Side-chain substitutions in a minibinder against a DUF695 protein

The target is a DUF695 domain-containing protein from Bacteroidota.

Target sequence: MAFFSFKKENKEDKFWNWFIKNEEYIYKNVDNLELRDAIFDDITEHFQEIDENLTFEFSPIHENGIREFSISADGIEESFSAVNKMISKSPKLKNWQFNSFRQRIPGDELTINYGDYKIGYDDIYFTYSTENDELGIELFTRNFDDSGEMKNVIYILLDGLIGEYDVTVNINWIEWKKLEEKNIQNLQPLTDLRKVIDHRKKLN

Starting binder sequence: MSDRKDYRAFLFLQRAAREYPGEDKISIEYVLKRLKKNPEIFEAFKELARRRGFEDDEEALEKFLEEVFGSLFEF

Computed backbone of the complex, before any changes:
């Protein structure tokens, strides 16, 4: 008797129903700093009820009129199922593309500036191992200082290169090393990591 | 793996910079306002600032953001 197809609105559906009602306003105004704060507060409120680690990003409006909305868990793998569940319930809307996780940044050039650090893809080389069907990489970074701060900058470069999901799930371990210029000929440039990741995903 | 809270603070800054890649000037005041609305990330951000010699008052945190944020990405 209590089951008249009377489904309690789950938190994911509650969010997407709110988004659908407001999507034209959000699409037009999310770049406007005067209006963005309220939009972000509303999204954050819904996300906190779903999973404490969920976050999000909007793209600019692309030349084809599409704005992307990506749902992320900041590399916290324990919350990745919540990300996928959210996106699995996303609507099809003419001007929107919805992504699970932060997406790759296209192109072979990216440089991060943070304090005194200036590190680009061209400062990093690697080797890799597929022993035990696990991908491990050795990262050789120019002027590597072994600090947590520098590792965070390098993780941001990896995130941009292969995307949040692959950095988190498809690299099993990282060994951090200082680049010795004389050894570059025995190493692969960091941008080749895309091919390594993509090849392994095809074999699966 | 990095301290998860430190990394989340870095990701917050990265998102802010990424969302304004074409802006002439990122609103430091707006970024700080958004940071304050996430207490866990804001505490990690203050610790990053402290490690670089910045106090945790608003003027000092704005200066820290200016130092580290202003050219976070180059394409």
């Amino acid at each position: 008797m209590a089951f008249f197809s009377f489904k309690k609105e789950n938190k994911e559906d509650k969010f997407w129903n709110w988004f659908i009602k407001n999507e034209e306003y959000i699409y037009k105004n999310v770049d406007n700093l005067e209006l963005r704060d309220a939009i972000f507060d509303d999204i954050t409120e819904h996300f906190q009820e779903i999973d404490e680690n969920l976050t999000f990003e909007f793209s600019p409006i692309h030349e084809n009129g599409i704005r992307e909305f990506s749902i992320s868990a900041d590399g916290i793998e324990e919350s990745f199922s919540a990300v996928n569940k959210m996106i699995s319930k996303s609507p099809k809307l003419k001007n929107w593309q919805f992504n699970s996780f932060r997406q790759r940044i296209p192109g072979d050039e990216l440089t991060i500036n943070y304090g005194d650090y200036k590190i680009g893809y061209d400062d990093i080389y690697f080797t890799y191992s597929t022993e035990n069907d696990e991908l491990g990489i050795e990262l050789f970074t120019r002027n590597f200082d072994d600090s947590g701060e520098m590792k965070n900058v390098i993780y941001i470069l990896l995130d941009g290169l292969i995307g949040e999901y692959d950095v988190t799930v498809n690299i099993n371990w990282i060994e951090w090393k200082k680049l010795e210029e004389k050894n570059i000929q025995n190493l692969q440039p960091l941008t080749d990591l895309r091919k390594v990741i993509d090849h392994r995903k095809k074999l699966n | 793996m990095s301290d998860r809270k430190d990394y989340r603070a870095f990701l917050f800054l990265q998102r802010a910079a990424r969302e304004y890649p074409g802006e002439d000037k990122i609103s430091i005041e707006y970024v700080l306002k958004r940071l304050k609305k996430n207490p866990e990330i804001f505490e990690a951000f203050k610790e990053l600032a402290r490690r670089r010699g910045f106090e945790d008052d608003e003027e000092a945190l704005e200066k820290f953001l200016e130092e580290v944020f202003g050219s976070l990405f180059e394409f």

Nothing here rests on binding measurements; every structure and outcome is predicted.

Round 1. The binder with R8H and S71L is predicted to be a far weaker hit than the starting design. In the parent sequence, R8 on helix 1 forms a salt bridge with target D74, hydrogen-bonds to N53 and lies against I76. Binder S71, on helix 4, bonds to target N113 through its backbone. The variant cannot be placed reliably. Histidine, shorter and mostly neutral, is probably a poor partner for the aspartate, although S71L may share the blame. Neither substitution is kept.

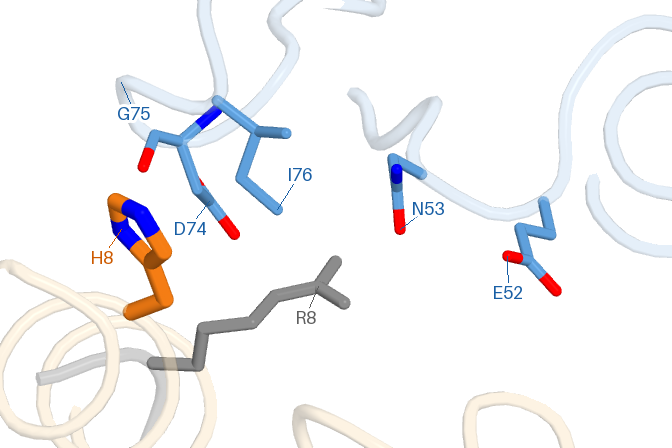
R8H near target N53, D74 and I76, with the old side chain gray, the new one orange and target residues blue. Only one of the repeated predictions is pictured each time, with dashes for its possible hydrogen bonds; some don't hold up in repeat predictions, and the text doesn't count them.

Round 2. According to the prediction, I26E and R34I make the binder better at holding the target. Both lie on helix 2, where position 26 has no steady contact before or after. R34 bridges to target D37 and D41 and rests on F40, whereas I34 only grazes D41. These local changes do not explain the gain. The binder also shifts, so that its D6 bonds to target N152 and its F10 reaches target V153, which may compensate. This variant becomes the parent sequence.

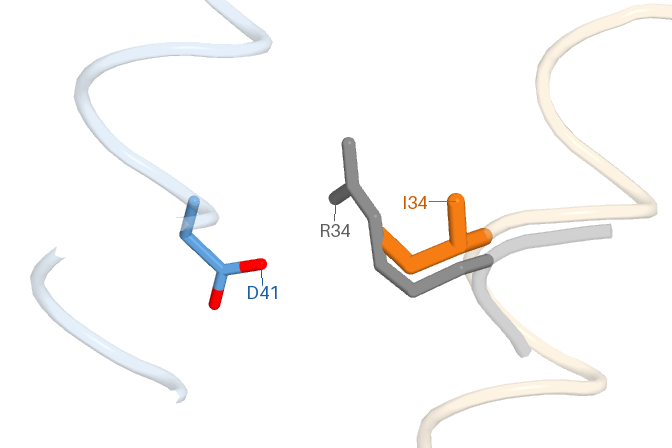
R34I beside target D41, with the old binder laid onto the new pose.

Round 3. Introduced into the parent sequence, R8L, E19K, Y30L and R52Y produce a large predicted loss in binding. No dependable pose emerges. Leucine side chains cannot reproduce the hydrogen bonds from binder R8 to target N53, or from binder Y30 to target D37 and D41. R52Y removes the charge paired with target E149, and E19K puts a positive charge near target R36. Any of these could matter, and all are discarded.

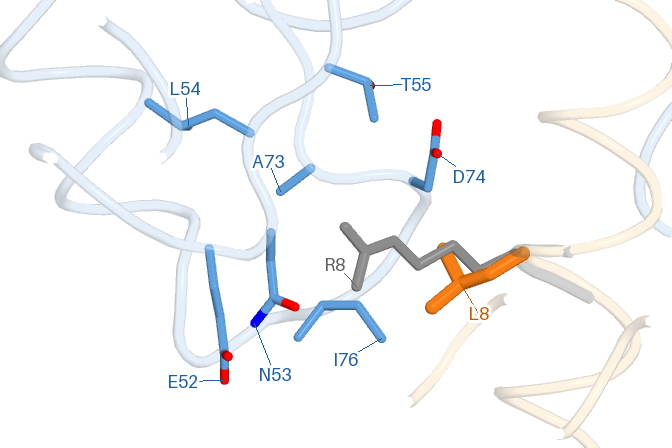
R8L near target N53, D74 and I76, with the variant laid onto the earlier pose.

Round 4. With L11V and L72F engineered in, the target is expected to find the binder a looser partner. L11, on helix 1, touches target D74, R102 and I156; the shorter valine reaches only R102. On helix 4, F72 rests against target Y114 as leucine does, while its backbone bond moves from target G115 to N113. Lost reach at position 11 is a plausible cause, and the parent sequence stays.

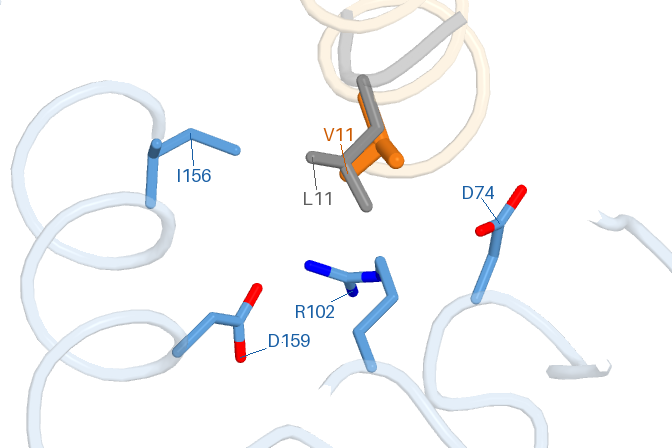
L11V among target D74, R102, I156 and D159.

Round 5. The binder with L11V and I34R is a weaker predicted hit than the parent sequence. R34 regains its salt bridges to target D37 and D41 in a shifted pose, but V11 again loses target D74 and I156. Two losses sharing valine suggest that this site needs leucine's length, though valine's lower helix propensity could also contribute. The pair is dropped.

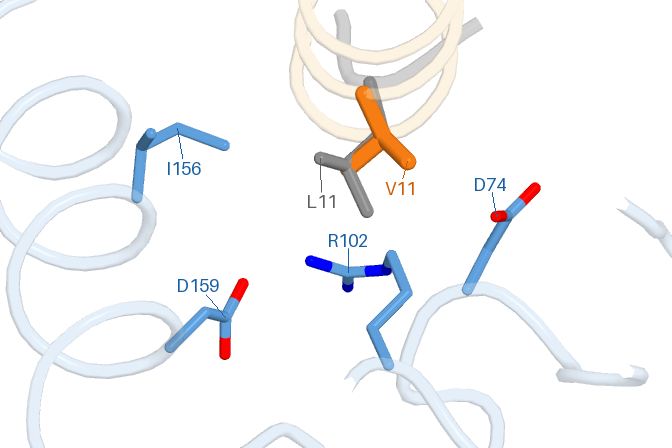
L11V with target D74, R102, I156 and D159.

Round 6. By the prediction, I34R and S71N leave the binder about as good at holding the target as before. R34 again engages target D37, F40 and D41, and the N71 backbone bonds to target N113, where the parent's serine has no steady contact. As the pose shifts, however, binder D6 loses target N152 and binder R15 loses its bridge to target E57. Gains and losses may cancel, and the parent sequence is unchanged.

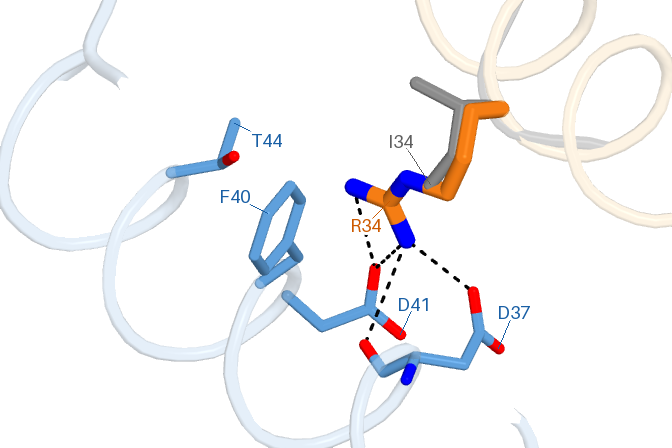
I34R near target D37, F40 and D41, with the old binder laid onto the new pose.

Round 7. Together, M1V, L11F, P21F and K33R produce a large loss in computed binding. In the parent, M1 makes no lasting contact, P21 brushes target L33, and K33 pairs with target D41 through a charge that arginine preserves. Suspicion therefore falls on L11F, whose ring may be too bulky for the space between target D74, R102 and I156. Without a trustworthy pose this remains an inference. None is retained.

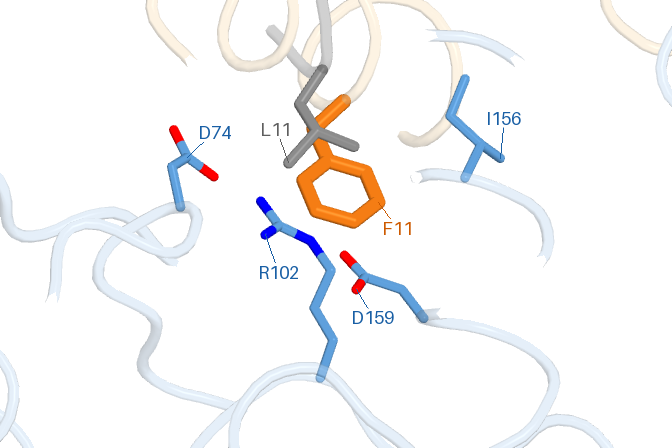
L11F among target D74, R102, I156 and D159.

Round 8. If F10M and L72F are built in, the binder is modelled as a looser partner. F10, on helix 1, covers target Y114, N152, V153 and I156; methionine keeps Y114 and N152 but misses the two aliphatic residues. Binder F72 adds packing against target I112 and loses the backbone bond to G115. Poorer coverage of the hydrophobic patch may explain the loss in this parent sequence, which stays in place.

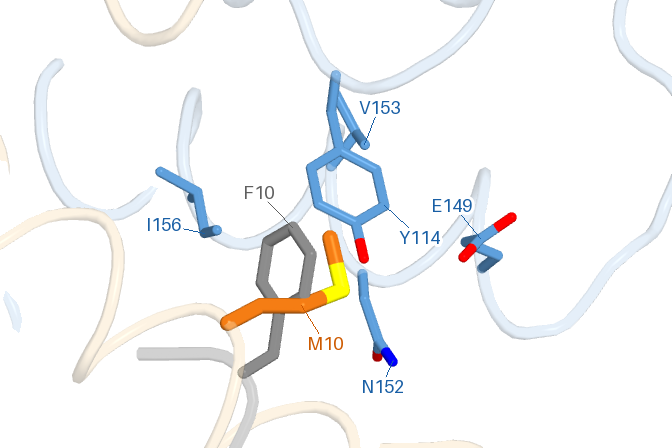
F10M beside target Y114, N152, V153 and I156.

Round 9. The binder with F10E, Q14Y, K33R and E74H is predicted to be a much weaker hit. Its position on the target is uncertain. F10E would bring a carboxylate onto the hydrophobic patch and near acidic target E149, a likely penalty. Binder Q14 also touches target I156 in the parent, and E74 contacts target N113, so their replacements may add to it. The set is rejected.

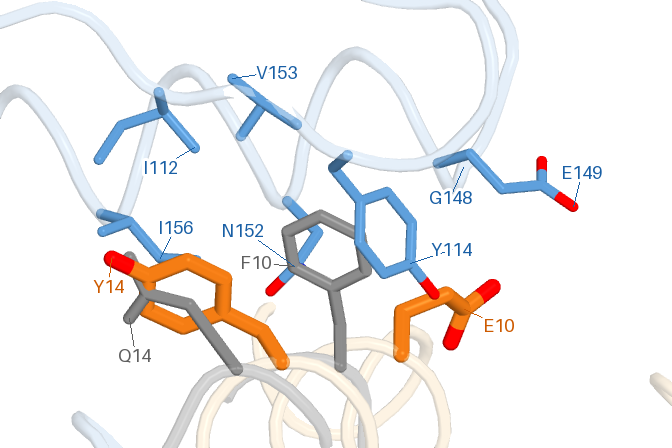
F10E and Q14Y near target Y114, E149, V153 and I156.

Round 10. According to the prediction, F10Y, Q14A, K37E and E74N make the binder far worse at holding the target. No convincing complex forms in the model. Tyrosine adds a hydroxyl at the hydrophobic patch, alanine shortens a side chain that meets target I156, and K37E places like charges together near target D41. E74N alters a neighbor of target N113. These effects cannot be separated, and the parent sequence stands.

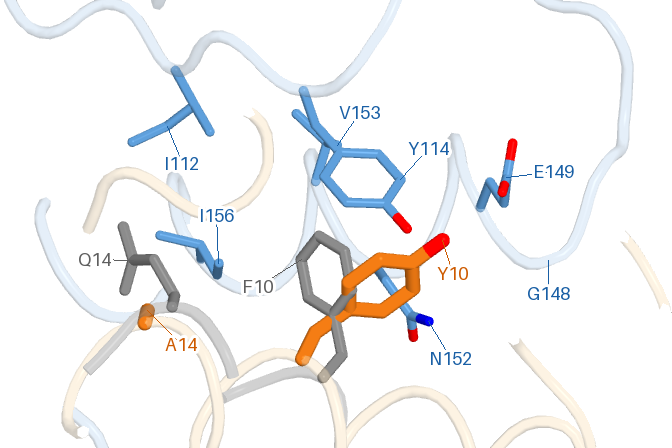
F10Y and Q14A near target Y114, V153 and I156, with the variant laid onto the earlier pose.

Round 11. Introducing M1Y, Y7R, R18E and E19R produces a steep predicted loss in binding. Binder Y7 lies across target N152, Y155 and I156 and hydrogen-bonds to D159; arginine keeps only Y155. R18E breaks a salt bridge with target E57. Position 1 stays uninvolved, and position 19 keeps its contacts with target R36 and F40. The lost ring and the broken charge pair are thus the likeliest causes. Nothing carries forward.

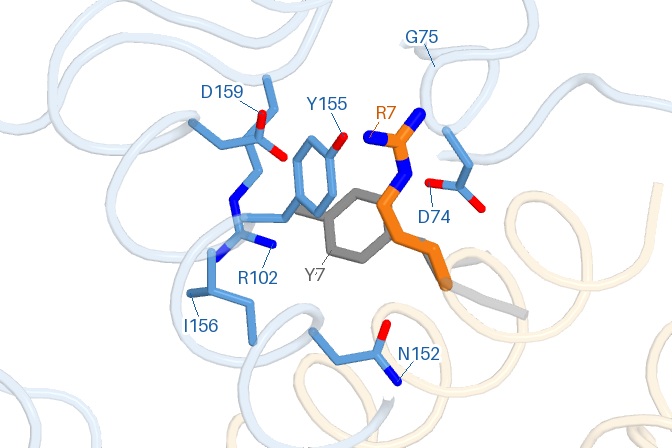
Y7R near target N152, Y155, I156 and D159.

Round 12. With D6W, E23A, I34R and L72F, the target is expected to find the binder a tighter partner. On helix 1, D6 offers only a hydrogen bond to target N152. Tryptophan spreads over target Y114, N152, V153 and I156 and hydrogen-bonds to Y114, its broad indole suiting this largely nonpolar surface. The pose shifts, bringing binder Q14 and R18 onto target I105. R34 recovers its salt bridges, F72 stays on target Y114, and loop position 23 remains without steady contact. W6 is an attractive explanation, but it is not tested alone. All four enter the parent sequence.

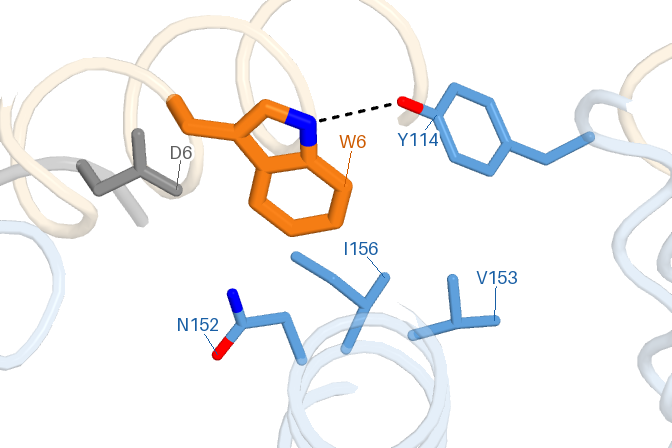
D6W with target Y114, N152, V153 and I156.

Round 13. The binder with L11A and R34K is a far weaker predicted hit than the new parent sequence. Alanine keeps target D74 but loses R102, I156 and D159, echoing the valine variants. Lysine preserves the charge of R34, yet loses the bridges to target D37 and D41 and merely skims F40, so charge alone seems insufficient for those contacts. Binder W6 also leaves target Y114. Both substitutions are discarded.

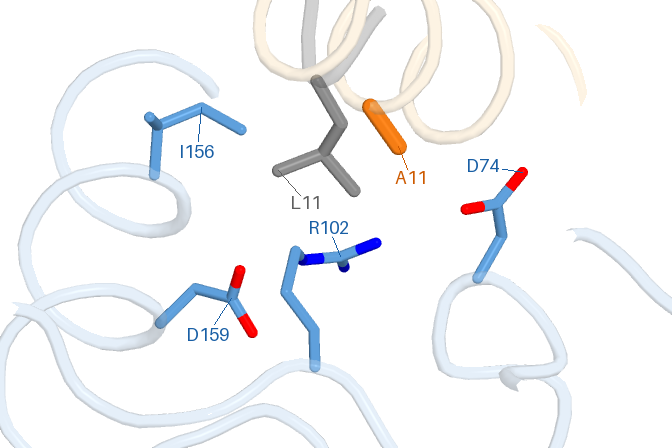
L11A among target D74, R102, I156 and D159.

Round 14. In the prediction, Y7P and K33L make the binder much worse at holding the target. The model finds no reliable arrangement. Proline removes the ring that meets target Y155 and I156 and, lacking a backbone NH, probably disturbs helix 1. Leucine cannot replace the salt bridge from binder K33 to target D37. The parent sequence is retained.

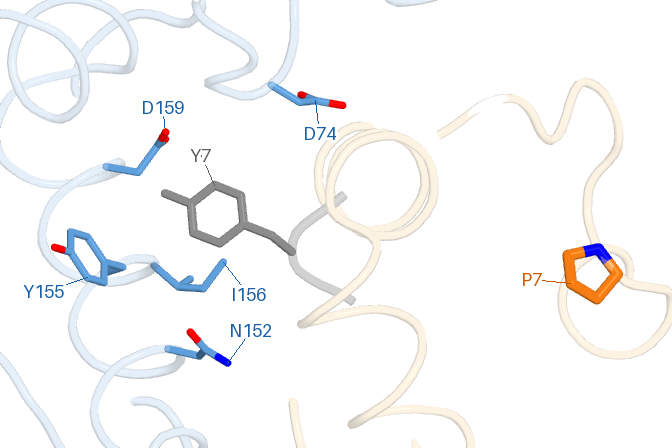
Y7P near target Y155, I156 and D159, with the variant laid onto the earlier pose.

Round 15. Placed in the parent sequence, R51K and E74F produce a large loss in modelled binding. R51, on helix 3, lies against target Y114 and pairs with E149; lysine holds neither. In the binder's tail, E74 bonds backbone to backbone with target T111 and also hydrogen-bonds to N113. Phenylalanine trades these bonds for packing on target L110 and I112, while the pose shifts and binder W6 loses target Y114 and N152. The new hydrophobic contact apparently cannot repay these losses, and neither change is kept.

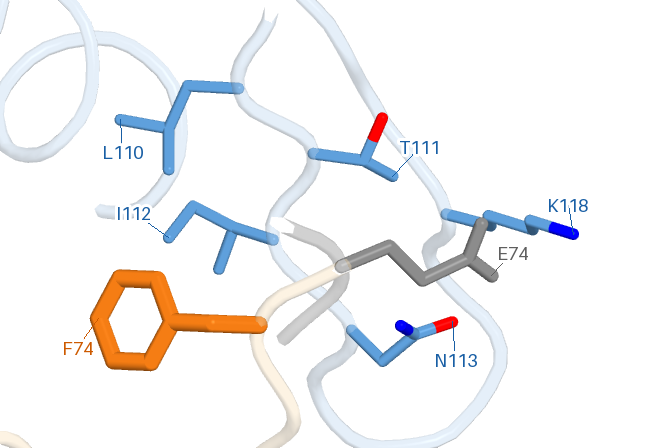
E74F beside target L110, T111, I112 and N113.

Round 16. If F10M and R52N are engineered in, the binder is predicted to be a tighter partner. M10 keeps target I156 but gives up I112 and Y114. On helix 3, N52 preserves the hydrogen bond to the backbone of target G115 and adds packing against Y114. F10M accompanies a loss in round 8, but binder W6 now covers the hydrophobic patch and may make the F10 ring dispensable. Alternatively, R52N may outweigh a cost of methionine. Both are kept.

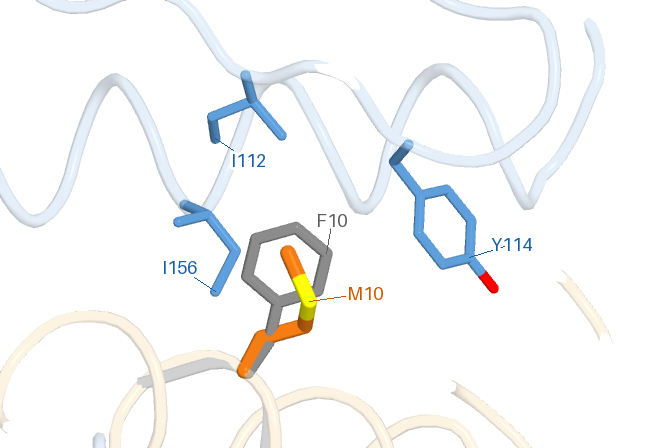
F10M beside target I112, Y114 and I156.

The best design is the round 16 variant, predicted to bind far better than the start. It carries D6W, F10M, E23A, I26E, R52N and L72F, with position 34 back to arginine.

Final binder sequence: MSDRKWYRAMLFLQRAAREYPGADKESIEYVLKRLKKNPEIFEAFKELARRNGFEDDEEALEKFLEEVFGSFFEF

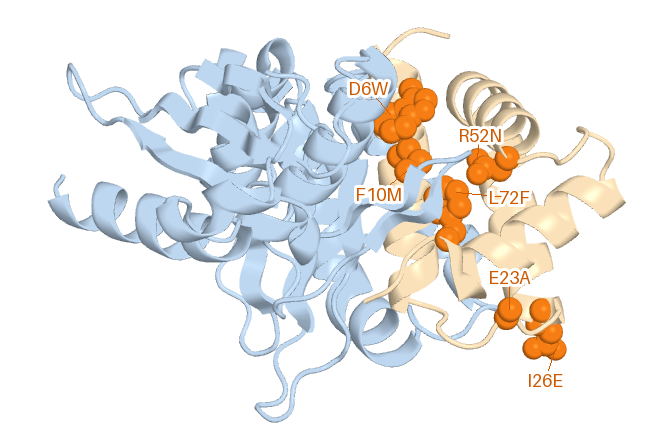
The whole final complex, with the target pale blue, the binder pale orange and side chains that differ from the start as orange spheres.

The predictions favor a binder whose helix 1 carries much of the interface: tryptophan at position 6 over target Y114, V153 and I156, tyrosine at 7 against target Y155, arginine at 8 beside target D74, and leucine at 11 reaching target R102 and I156. Position 10 appears to need a nonpolar side chain, with methionine acceptable alongside W6 and N52.

Around this core, binder K33, R34 and K37 complement the acidic patch at target D37 and D41, although an earlier pose accommodates isoleucine at 34. Binder R51, N52 and F72 gather around target Y114, and binder E74 hydrogen-bonds along the target strand at T111 and N113.

The predictions argue against smaller or bulkier residues at 11, replacing R8, polar groups at 10, proline in helix 1, and acidic residues facing target E57 or D41. Because every round combines substitutions, each of these preferences remains an inference.